Swapping residues in a nanobody against the phosphatase PtpB

The target is the low molecular weight protein-tyrosine-phosphatase PtpB from Staphylococcaceae, and the binder is a nanobody, a single antibody domain that reaches its target mainly through three variable loops (CDR1, CDR2 and CDR3). Residues are numbered sequentially along each chain. Structures and outcomes here are all computed, not measured: a structure prediction model scores each interface, and every effect on binding is read from that score. Whether any of these designs really binds is unknown.

Target, PtpB: MRIIFVCTGNTCRSPLAESIAKQYMPDIEIESRGIFAMDGAPVSAHSMDILKSKGYPEPDSAQSLGDGVNEADLILTMTREHQQIIQSMDPDVHNVFTLNEYVGLDGDIADPIGGSKATYEKAFEQIDHAVRLLSKKLENEQ
Starting nanobody: QVQLQESGGGLVQPGGSLRLSCAASGTAISSLFLGWYRQAPGKERELVASINSRGKTGYAESVEGRFTISRDNVKNTLYLQMNSLKPEDTAMYYCRDFETGSWGQGTQVTVSS

Predicted starting complex, target first:
């Protein structure tokens, strides 16, 4: 099984989701991408600091989604807008959801870019909660 | 910083056509990932059409085959050609830059039944 987490730049939110998911689901192939990523851009310092402080795996630099939508079993986006963009450009794809929707939560995971460390910590907590639910959901579906 | 200004809305009969324009300033439109959204009274804004920096387009199912998104790099302008208009297409239409999250002011399209 291969899961791709998606945000805009792959520097703030989806790297957090990737690292958290690798911790909870070590047997699943986990990646992250950005719809408008600059390949090789570093993960945000706040996001990296949070992951390091909690002992999570460190993600690689940013990568663009490109055509990767065709190679994943599940695509989980940070926002409904991300999901709608992907779906509109590939209408035959049926495996694209927001992370929150997929696990039964409401709303978007807001972009912390330009915000304080506390803003990044809020995004981390939202993502951690959703990924814990994802892990339980996928265990029940073995 | 990108600034977006919509125009071209108006009153049109069912089956008619309109072309919306979104003039961009502050950056070249050819490098942007852009879209058109619409909002009918009492509803959430919904994505209508999008165009990425490589020129790939996407459409909502409700407008597929009737609407065409395009851009003119010389005029630095995004377009939405709307054909075969229906009363259900009545809404405020907005352009958006997905990278920055910037919105235009909106232009009203009214399709009279």
């Amino acid at each position: 099984m291969r899961i791709i987490f998606v945000c805009t730049g792959n520097t703030c939110r989806s790297p957090l989701a990737e690292s958290i998911a690798k911790q909870y689901m070590p047997d699943i192939e986990i990646e992250s991408r950005g719809i408008f990523a600059m390949d090789g851009a570093p993960v945000s310092a706040h996001s990296m600091d949070i992951l390091k402080s909690k002992g999570y795996p460190e993600p690689d630099s940013a990568q663009s989604l490109g055509d990767g939508v065709n190679e994943a079993d599940l695509i989980l986006t940070m926002t409904r807008e991300h999901q709608q963009i992907i779906q509109s450009m590939d209408p035959d794809v049926h495996n694209v959801f927001t992370l929150n929707e997929y696990v039964g939560l409401d709303g978007d995971i807001a972009d912390p870019i330009g915000g304080s460390k506390a803003t990044y910590e809020k995004a981390f907590e939202q993502i951690d909660h959703a990924v814990r639910l994802l892990s339980k959901k996928l265990e029940n579906e073995q | 910083q990108v600034q977006l200004q919509e125009s071209g809305g108006g009153l049109v009969q069912p089956g008619g056509s309109l072309r919306l324009s979104c003039a961009a300033s502050g950056t070249a439109i050819s490098s942007l990932f852009l879209g058109w959204y619409r909002q009918a009274p009492g509803k959430e804004r919904e994505l209508v059409a999008s165009i990425n920096s490589r020129g790939k387009t996407g459409y909502a199912e409700s407008v597929e085959g009737r609407f065409t998104i395009s851009r003119d790099n010389v005029k630095n302008t995004l377009y939405l050609q709307m054909n075969s208009l229906k009363p259900e297409d009545t809404a405020m239409y907005y352009c958006r830059d997905f990278e920055t999250g910037s919105w235009g002011q909106g232009t009203q399209v009214t399709v009279s039944s």

In the starting model, the nanobody sits on a patch of PtpB that is oily in the middle and acidic at two edges. The oily part is made of the target's Ile35, Phe36, Ile85 and Met89, and the acids are its Glu81 and Asp90. From the binder, Phe33 in CDR1 covers Ile35, Ile85 and Met89, while Phe98 in CDR3 lies against Glu81 and Ile85. Two salt bridges flank them: binder Lys56 (CDR2) with target Asp90, and binder Arg96 (CDR3) with target Glu81. Framework residue Tyr37 hydrogen-bonds to Glu81, framework Leu47 rests on Gln84 and Ile85, and Glu99 in CDR3 sits against Phe36. Each variant below is compared with the incumbent, the best design so far, and replaces it only if it is predicted to be better.

The first variant combines p.Thr57Tyr and p.Gly58Ile in CDR2 with p.Phe98Trp in CDR3. In the incumbent, Thr57 grazes the target's Met89, Gly58 grazes Ser88 and Met89, and Phe98 lies on Glu81 and Ile85. The variant is expected to be a weaker binder, so the incumbent stays. The model finds no reliable placement for any of the three new side chains. All are bulkier than what they replace, and crowding is a plausible cause, but the trio cannot say which swap matters.

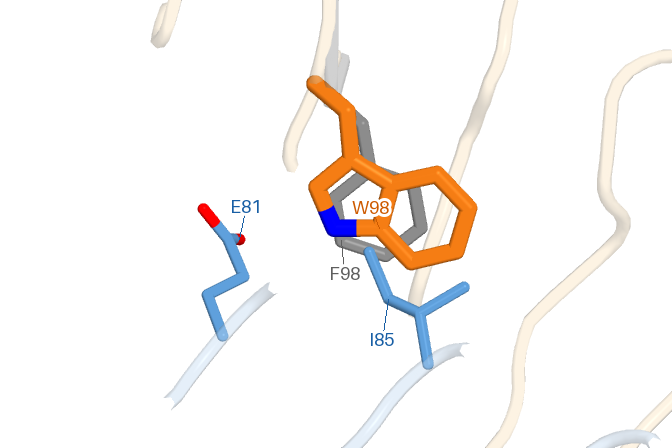
Close-up of p.Phe98Trp laid onto the earlier design's pose, with the old side chain in gray, the new one in orange, and the target's Glu81 and Ile85 in blue. These views use one predicted model apiece and draw its polar contacts as dashes; the discussion ignores those that don't recur across predictions.

The second variant carries p.Phe98Trp alone, replacing the ring that rests on Glu81 and Ile85. Predicted affinity is lower, and the incumbent is kept. Tryptophan has no dependable position in the model. Since nothing else changes, the loss belongs to this swap; the likely reason is that the larger double ring does not fit the space that phenylalanine fills.

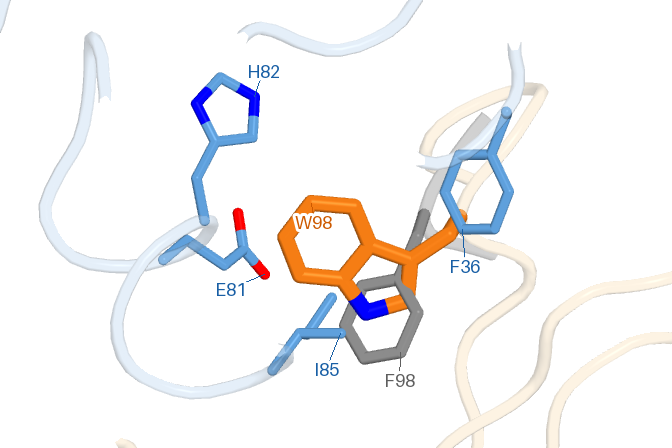
Close-up of p.Phe98Trp, with the target's Phe36, Glu81, His82 and Ile85 drawn.

The third variant joins p.Ser50Thr and p.Tyr59His in CDR2 with p.Phe98Lys in CDR3. Ser50 lightly touches the target's Ser88 and Met89, Tyr59 lightly touches Ser88, and Phe98 has its usual place on Glu81 and Ile85. The combination is predicted to be harmful and is set aside. None of the new residues is placed with confidence. Lysine could in principle suit the acidic Glu81, but it lacks an aromatic ring to lay on Ile85, which may be part of the cost; the three effects remain tangled.

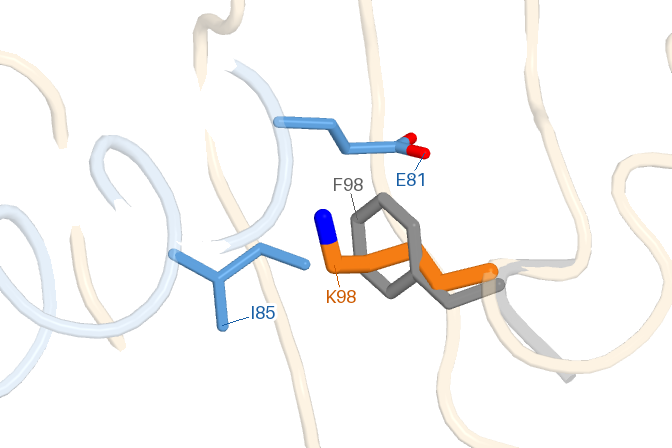
Close-up of p.Phe98Lys laid onto the earlier design's pose, with the target's Glu81 and Ile85 drawn.

The fourth variant brings p.Phe33Asp in CDR1 together with p.Ile51Thr and p.Tyr59Phe in CDR2. Phe33 covers Ile35, Ile85 and Met89 of the target, Ile51 just reaches Met89, and Tyr59 just reaches Ser88. The trio is predicted to be harmless, neither clearly better nor worse, so the incumbent is retained. Asp33 now rests only on Phe36, and Thr51 keeps its slight touch on Met89. Residue 59 forms a backbone-to-backbone hydrogen bond with Ser88, and the binder's unchanged Asn52 comes to rest on Phe36. These gains may offset the oily contact lost at position 33.

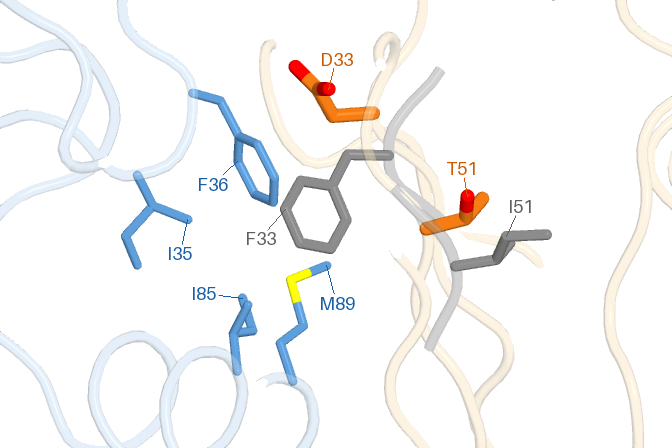
Close-up of p.Phe33Asp and p.Ile51Thr, with the target's Ile35, Phe36, Ile85 and Met89 drawn.

The fifth variant makes three swaps: p.Asn52Ser and p.Lys56Leu in CDR2, and p.Phe98Tyr in CDR3. Asn52 makes slight contact with the target's Met89, Lys56 lies along Met89 and pairs with Asp90, and Phe98 leans on Glu81 and Ile85. The modelled interaction gets weaker, and the incumbent holds. No new residue settles into a trustworthy position. Leucine carries no charge and so cannot form the salt bridge with Asp90, a probable contributor, though the blame cannot be divided with certainty.

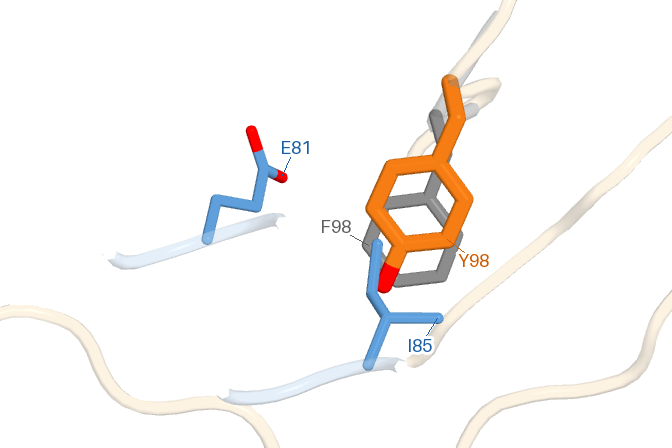
Close-up of p.Phe98Tyr, with the target's Glu81 and Ile85 drawn.

The sixth variant is a single swap, p.Ser50Val, in CDR2. The serine it replaces makes only light contact with the target's Ser88 and Met89. The variant is expected to be a stronger binder and becomes the new incumbent. Val50 sits firmly against Ile85 and Met89. An oily side chain facing two oily neighbours is the natural explanation, and because the swap stands alone, the predicted gain is its own.

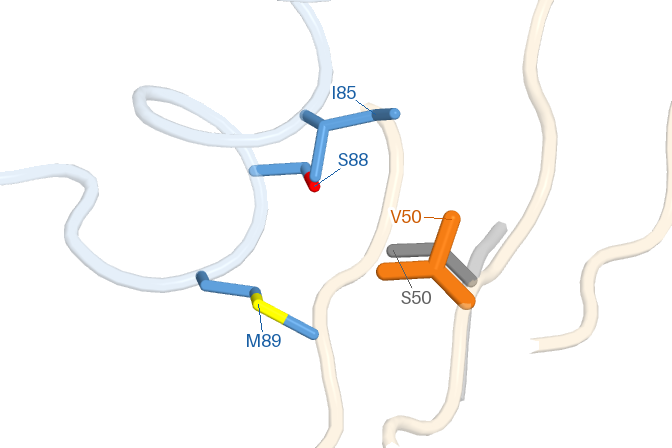
Close-up of p.Ser50Val, with the target's Ile85, Ser88 and Met89 drawn.

The seventh variant, built on the design with Val50, is p.Ser31Asp in CDR1. Ser31 just brushes the target's Phe36. Predicted affinity is essentially unchanged, so the swap is not carried forward. Asp31 has no lasting contact with the target; a touch as light as the serine's probably contributes little, so little is lost with it.

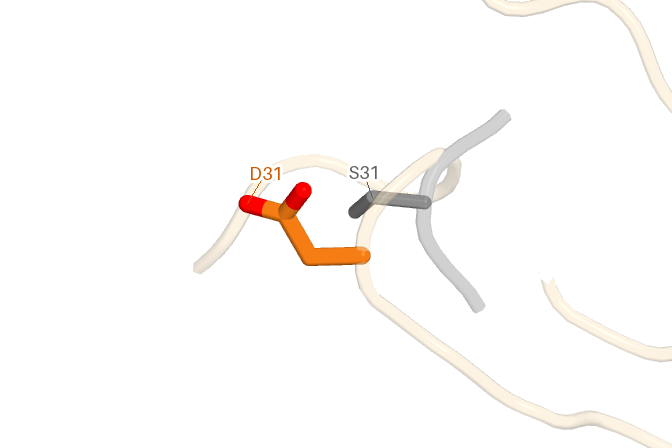
Close-up of p.Ser31Asp, with no target residue close enough to be drawn.

The eighth variant pairs two CDR2 swaps, p.Ser53Asn and p.Arg54Ser, with p.Glu99Gln in CDR3. Ser53 and Arg54 have no stable contact with the target, while Glu99 sits against Phe36. The trio is predicted to be helpful, and all three swaps enter the incumbent. Yet the contacts at these positions look the same as before: Asn53 and Ser54 stay clear of the target, and Gln99 still lies on Phe36. The contacts therefore do not explain the gain, and it cannot be assigned to any one swap.

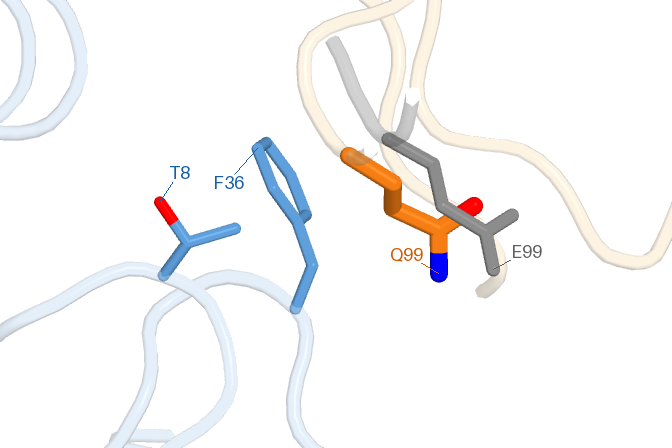
Close-up of p.Glu99Gln, with the target's Thr8 and Phe36 drawn.

The ninth variant puts three oily residues into CDR2: p.Asn52Leu, p.Thr57Val and p.Gly58Met. In the current incumbent, Asn52 rests on the target's Met89, while Thr57 and Gly58 skim Ser88 and Met89. Predicted affinity is much lower, and the incumbent stays. None of the three is confidently placed. Added oiliness evidently does not guarantee a fit; the extra bulk, especially at the glycine, may disturb the loop, but the trio does not isolate a cause.

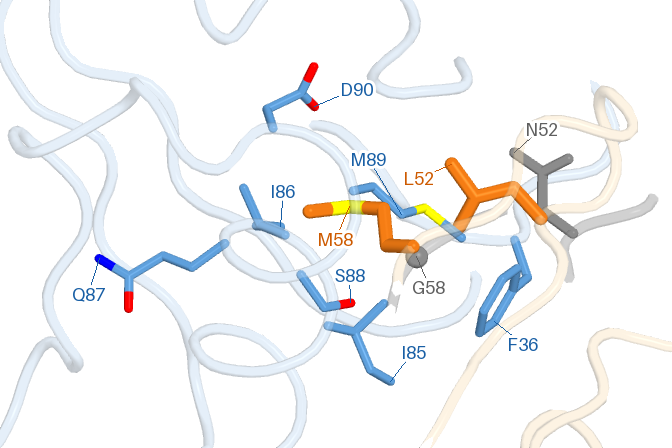
Close-up of p.Asn52Leu and p.Gly58Met laid onto the earlier design's pose, with the target's Phe36, Ile85, Ile86, Gln87, Ser88, Met89 and Asp90 drawn.

The tenth variant tests p.Phe98Tyr by itself, at the CDR3 ring that lies on Glu81 and Ile85. The swap is predicted to be harmless, and the incumbent is kept. Tyr98 rests on Phe36 and Ile85 instead, binder Tyr37 gains contact with Glu81, and binder Phe33 lets go of Ile85. Tyrosine is an aromatic ring of nearly the same size, which probably explains why it is tolerated here.

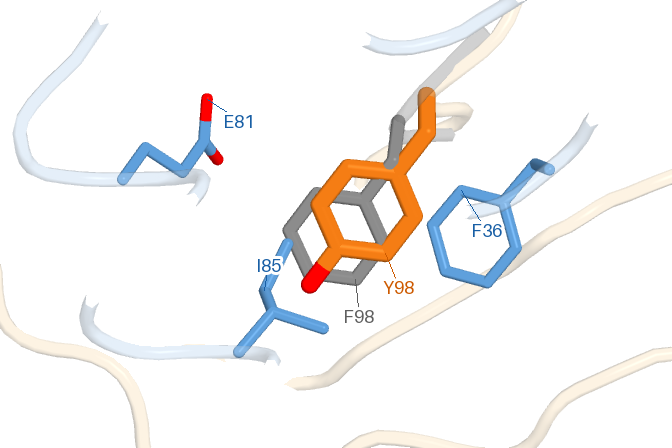
Close-up of p.Phe98Tyr, with the target's Phe36, Glu81 and Ile85 drawn.

The eleventh variant changes all three loops, with p.Phe33Val, p.Lys56Gln and p.Arg96Lys. Phe33 now covers Ile35, Phe36, Ile85 and Met89 of the target, Lys56 lies on Met89 and pairs with Asp90, and Arg96 pairs with Glu81. The variant is expected to be a far weaker binder, so nothing is carried forward. Val33 keeps only Phe36, Gln56 merely grazes Met89, and binder Val50 loses Ile85. Lys96 retains the salt bridge, as its positive charge allows. The likelier costs are the lost oily contact and the missing charge at position 56, though the swaps are not separated.

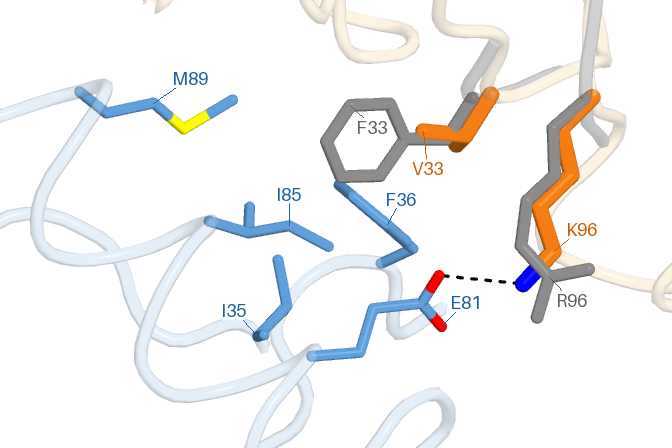
Close-up of p.Phe33Val and p.Arg96Lys, with the target's Ile35, Phe36, Glu81, Ile85 and Met89 drawn.

The twelfth variant is p.Lys56Asp, alone in CDR2, at the lysine that lies on Met89 and pairs with Asp90. It is predicted to be harmful, and the incumbent remains. Asp56 barely meets Met89, although binder Arg96 gains some contact with Glu81. The swap trades an attraction for a probable repulsion, since it sets a negative charge near the target's own Asp90.

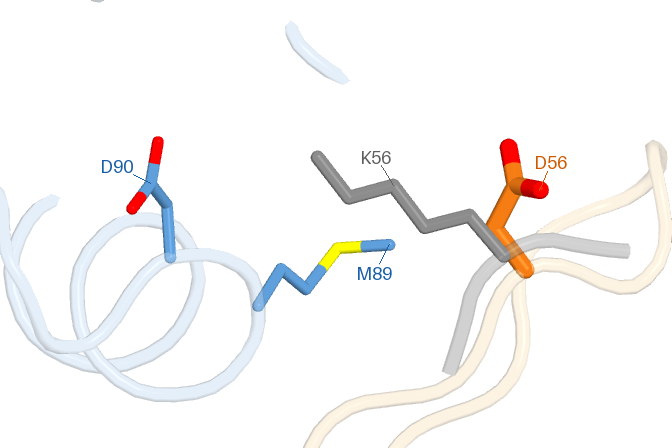
Close-up of p.Lys56Asp, with the target's Met89 and Asp90 drawn.

The thirteenth variant joins p.Val50Thr and p.Tyr59Arg in CDR2 with p.Phe98Asp in CDR3. Val50 sits on Ile85 and Met89, Tyr59 touches Ser88 lightly, and Phe98 covers Glu81 and Ile85. The modelled interaction becomes much weaker, and the variant is dropped. All three new residues lack a dependable position. An aspartate close to the target's Glu81 would bring like charges together, and threonine is less oily than valine; either may contribute.

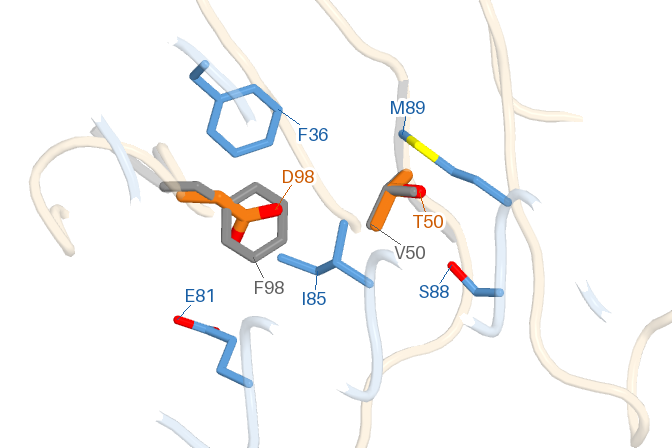
Close-up of p.Phe98Asp and p.Val50Thr laid onto the earlier design's pose, with the target's Phe36, Glu81, Ile85, Ser88 and Met89 drawn.

The fourteenth variant places a new aromatic residue in each loop: p.Phe33Trp, p.Lys56Phe and p.Phe98His. The old residues are the broad oily contact on Ile35, Phe36, Ile85 and Met89, the salt bridge to Asp90, and the ring on Glu81 and Ile85. The combination is expected to reduce affinity sharply, and the incumbent stands. The model cannot place any of the three reliably. Phenylalanine at 56 gives up the charge that answers Asp90, one likely factor among several.

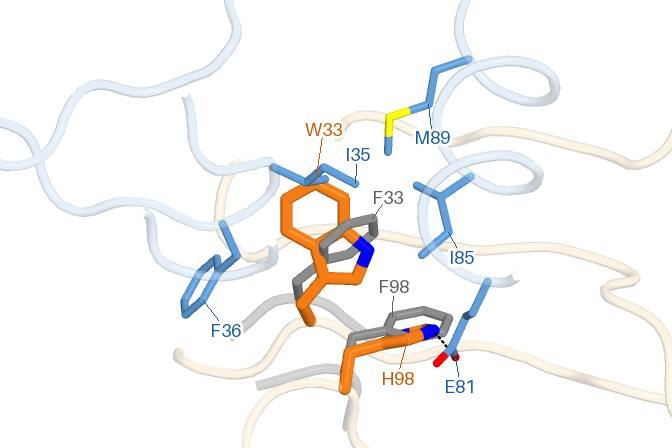
Close-up of p.Phe33Trp and p.Phe98His, with the target's Ile35, Phe36, Glu81, Ile85 and Met89 drawn.

The fifteenth variant isolates p.Phe33Val in CDR1, where the phenylalanine spans Ile35, Phe36, Ile85 and Met89. Predicted affinity is lower, and the swap is rejected. Val33 reaches only Phe36, and binder Val50 loses its hold on Ile85. The shrinking of the shared oily contact is the probable reason.

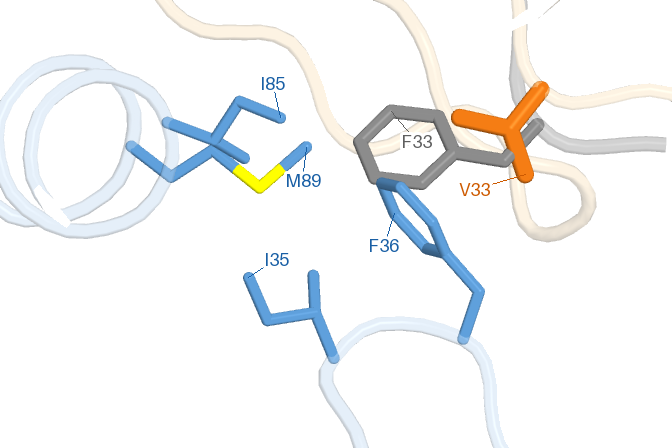
Close-up of p.Phe33Val, with the target's Ile35, Phe36, Ile85 and Met89 drawn.

The sixteenth variant is p.Thr57Ile in CDR2, replacing a threonine that skims Ser88 and Met89. It is expected to be a weaker binder, so the incumbent is unchanged. Ile57 touches the same two residues just as lightly, but binder Val50 again loses Ile85. That indirect loss may account for the result; the contacts of residue 57 itself do not.

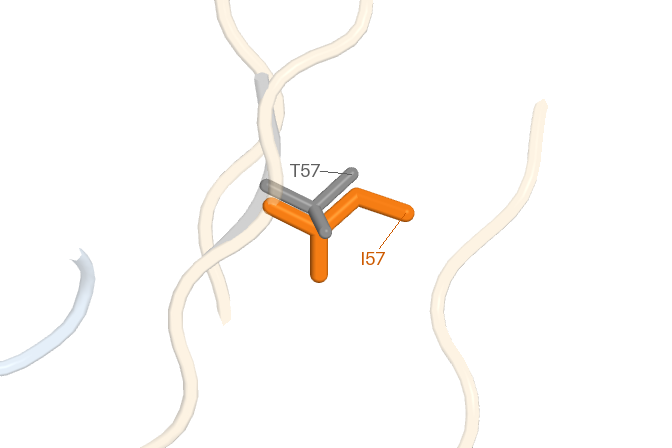
Close-up of p.Thr57Ile, with no target residue close enough to be drawn.

The seventeenth variant combines p.Phe33Pro in CDR1 with p.Asn52Ser and p.Asn53Met in CDR2. Phe33 covers Ile35, Phe36, Ile85 and Met89, Asn52 rests on Met89, and Asn53 has no stable contact. The trio is predicted to be helpful and becomes the incumbent. Pro33, Ser52 and Met53 all gather on the target's Phe36. The new contacts from CDR2, including an oily methionine, may outweigh those given up at position 33, but no single swap can claim the gain.

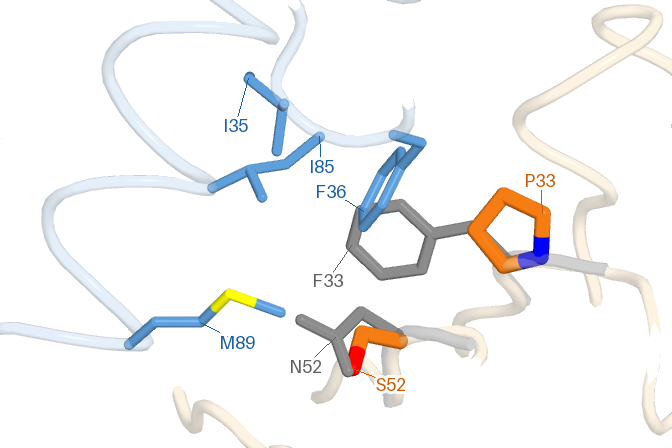
Close-up of p.Phe33Pro and p.Asn52Ser, with the target's Ile35, Phe36, Ile85 and Met89 drawn.

This last variant is the overall best, and it is predicted to be a far stronger binder than the starting design. It differs from the start by p.Phe33Pro, p.Ser50Val, p.Asn52Ser, p.Ser53Met, p.Arg54Ser and p.Glu99Gln.

Final nanobody: QVQLQESGGGLVQPGGSLRLSCAASGTAISSLPLGWYRQAPGKERELVAVISMSGKTGYAESVEGRFTISRDNVKNTLYLQMNSLKPEDTAMYYCRDFQTGSWGQGTQVTVSS

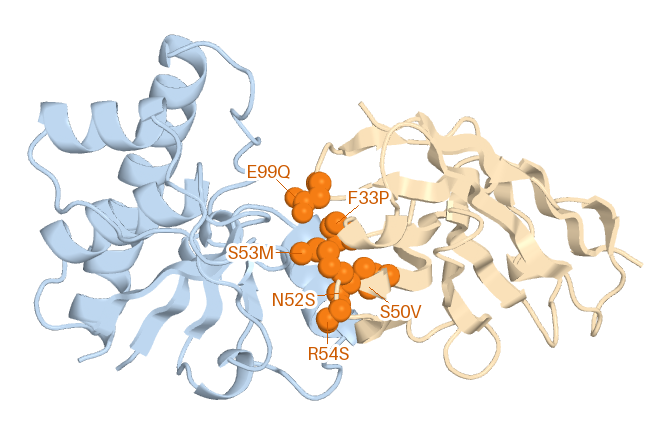
The whole final complex, with the target in pale blue, the binder in pale orange, and the side chains that differ from the start as orange spheres.

What this target wants, as far as the predictions go, is an oily centre held between positive charges. Position 98 favors a phenylalanine-sized aromatic ring over Ile85: tyrosine alone is tolerated, tryptophan alone is not, and lysine, aspartate and histidine appear only in combinations that do worse. Position 56 favors lysine, which pairs with Asp90; aspartate alone weakens the prediction, and leucine, glutamine and phenylalanine all occur in weaker variants. Position 50 favors valine against Ile85 and Met89, and swaps that cost it the Ile85 contact tend to do worse.

Phe36 welcomes contact from positions 33, 52 and 53, but the best arrangement there is known only as a set. Valine at 33 is unfavorable alone, while proline is favorable alongside Ser52 and Met53. Position 96 calls for a positive charge facing Glu81; lysine keeps that salt bridge, though its own effect is never isolated. Tyr37 and Leu47 also support the interface and are never varied. The predictions advise against negative charge at position 56, oversized rings at 98, and bulky additions at 57 and 58, with the caution that the evidence at 58 comes only from combined swaps.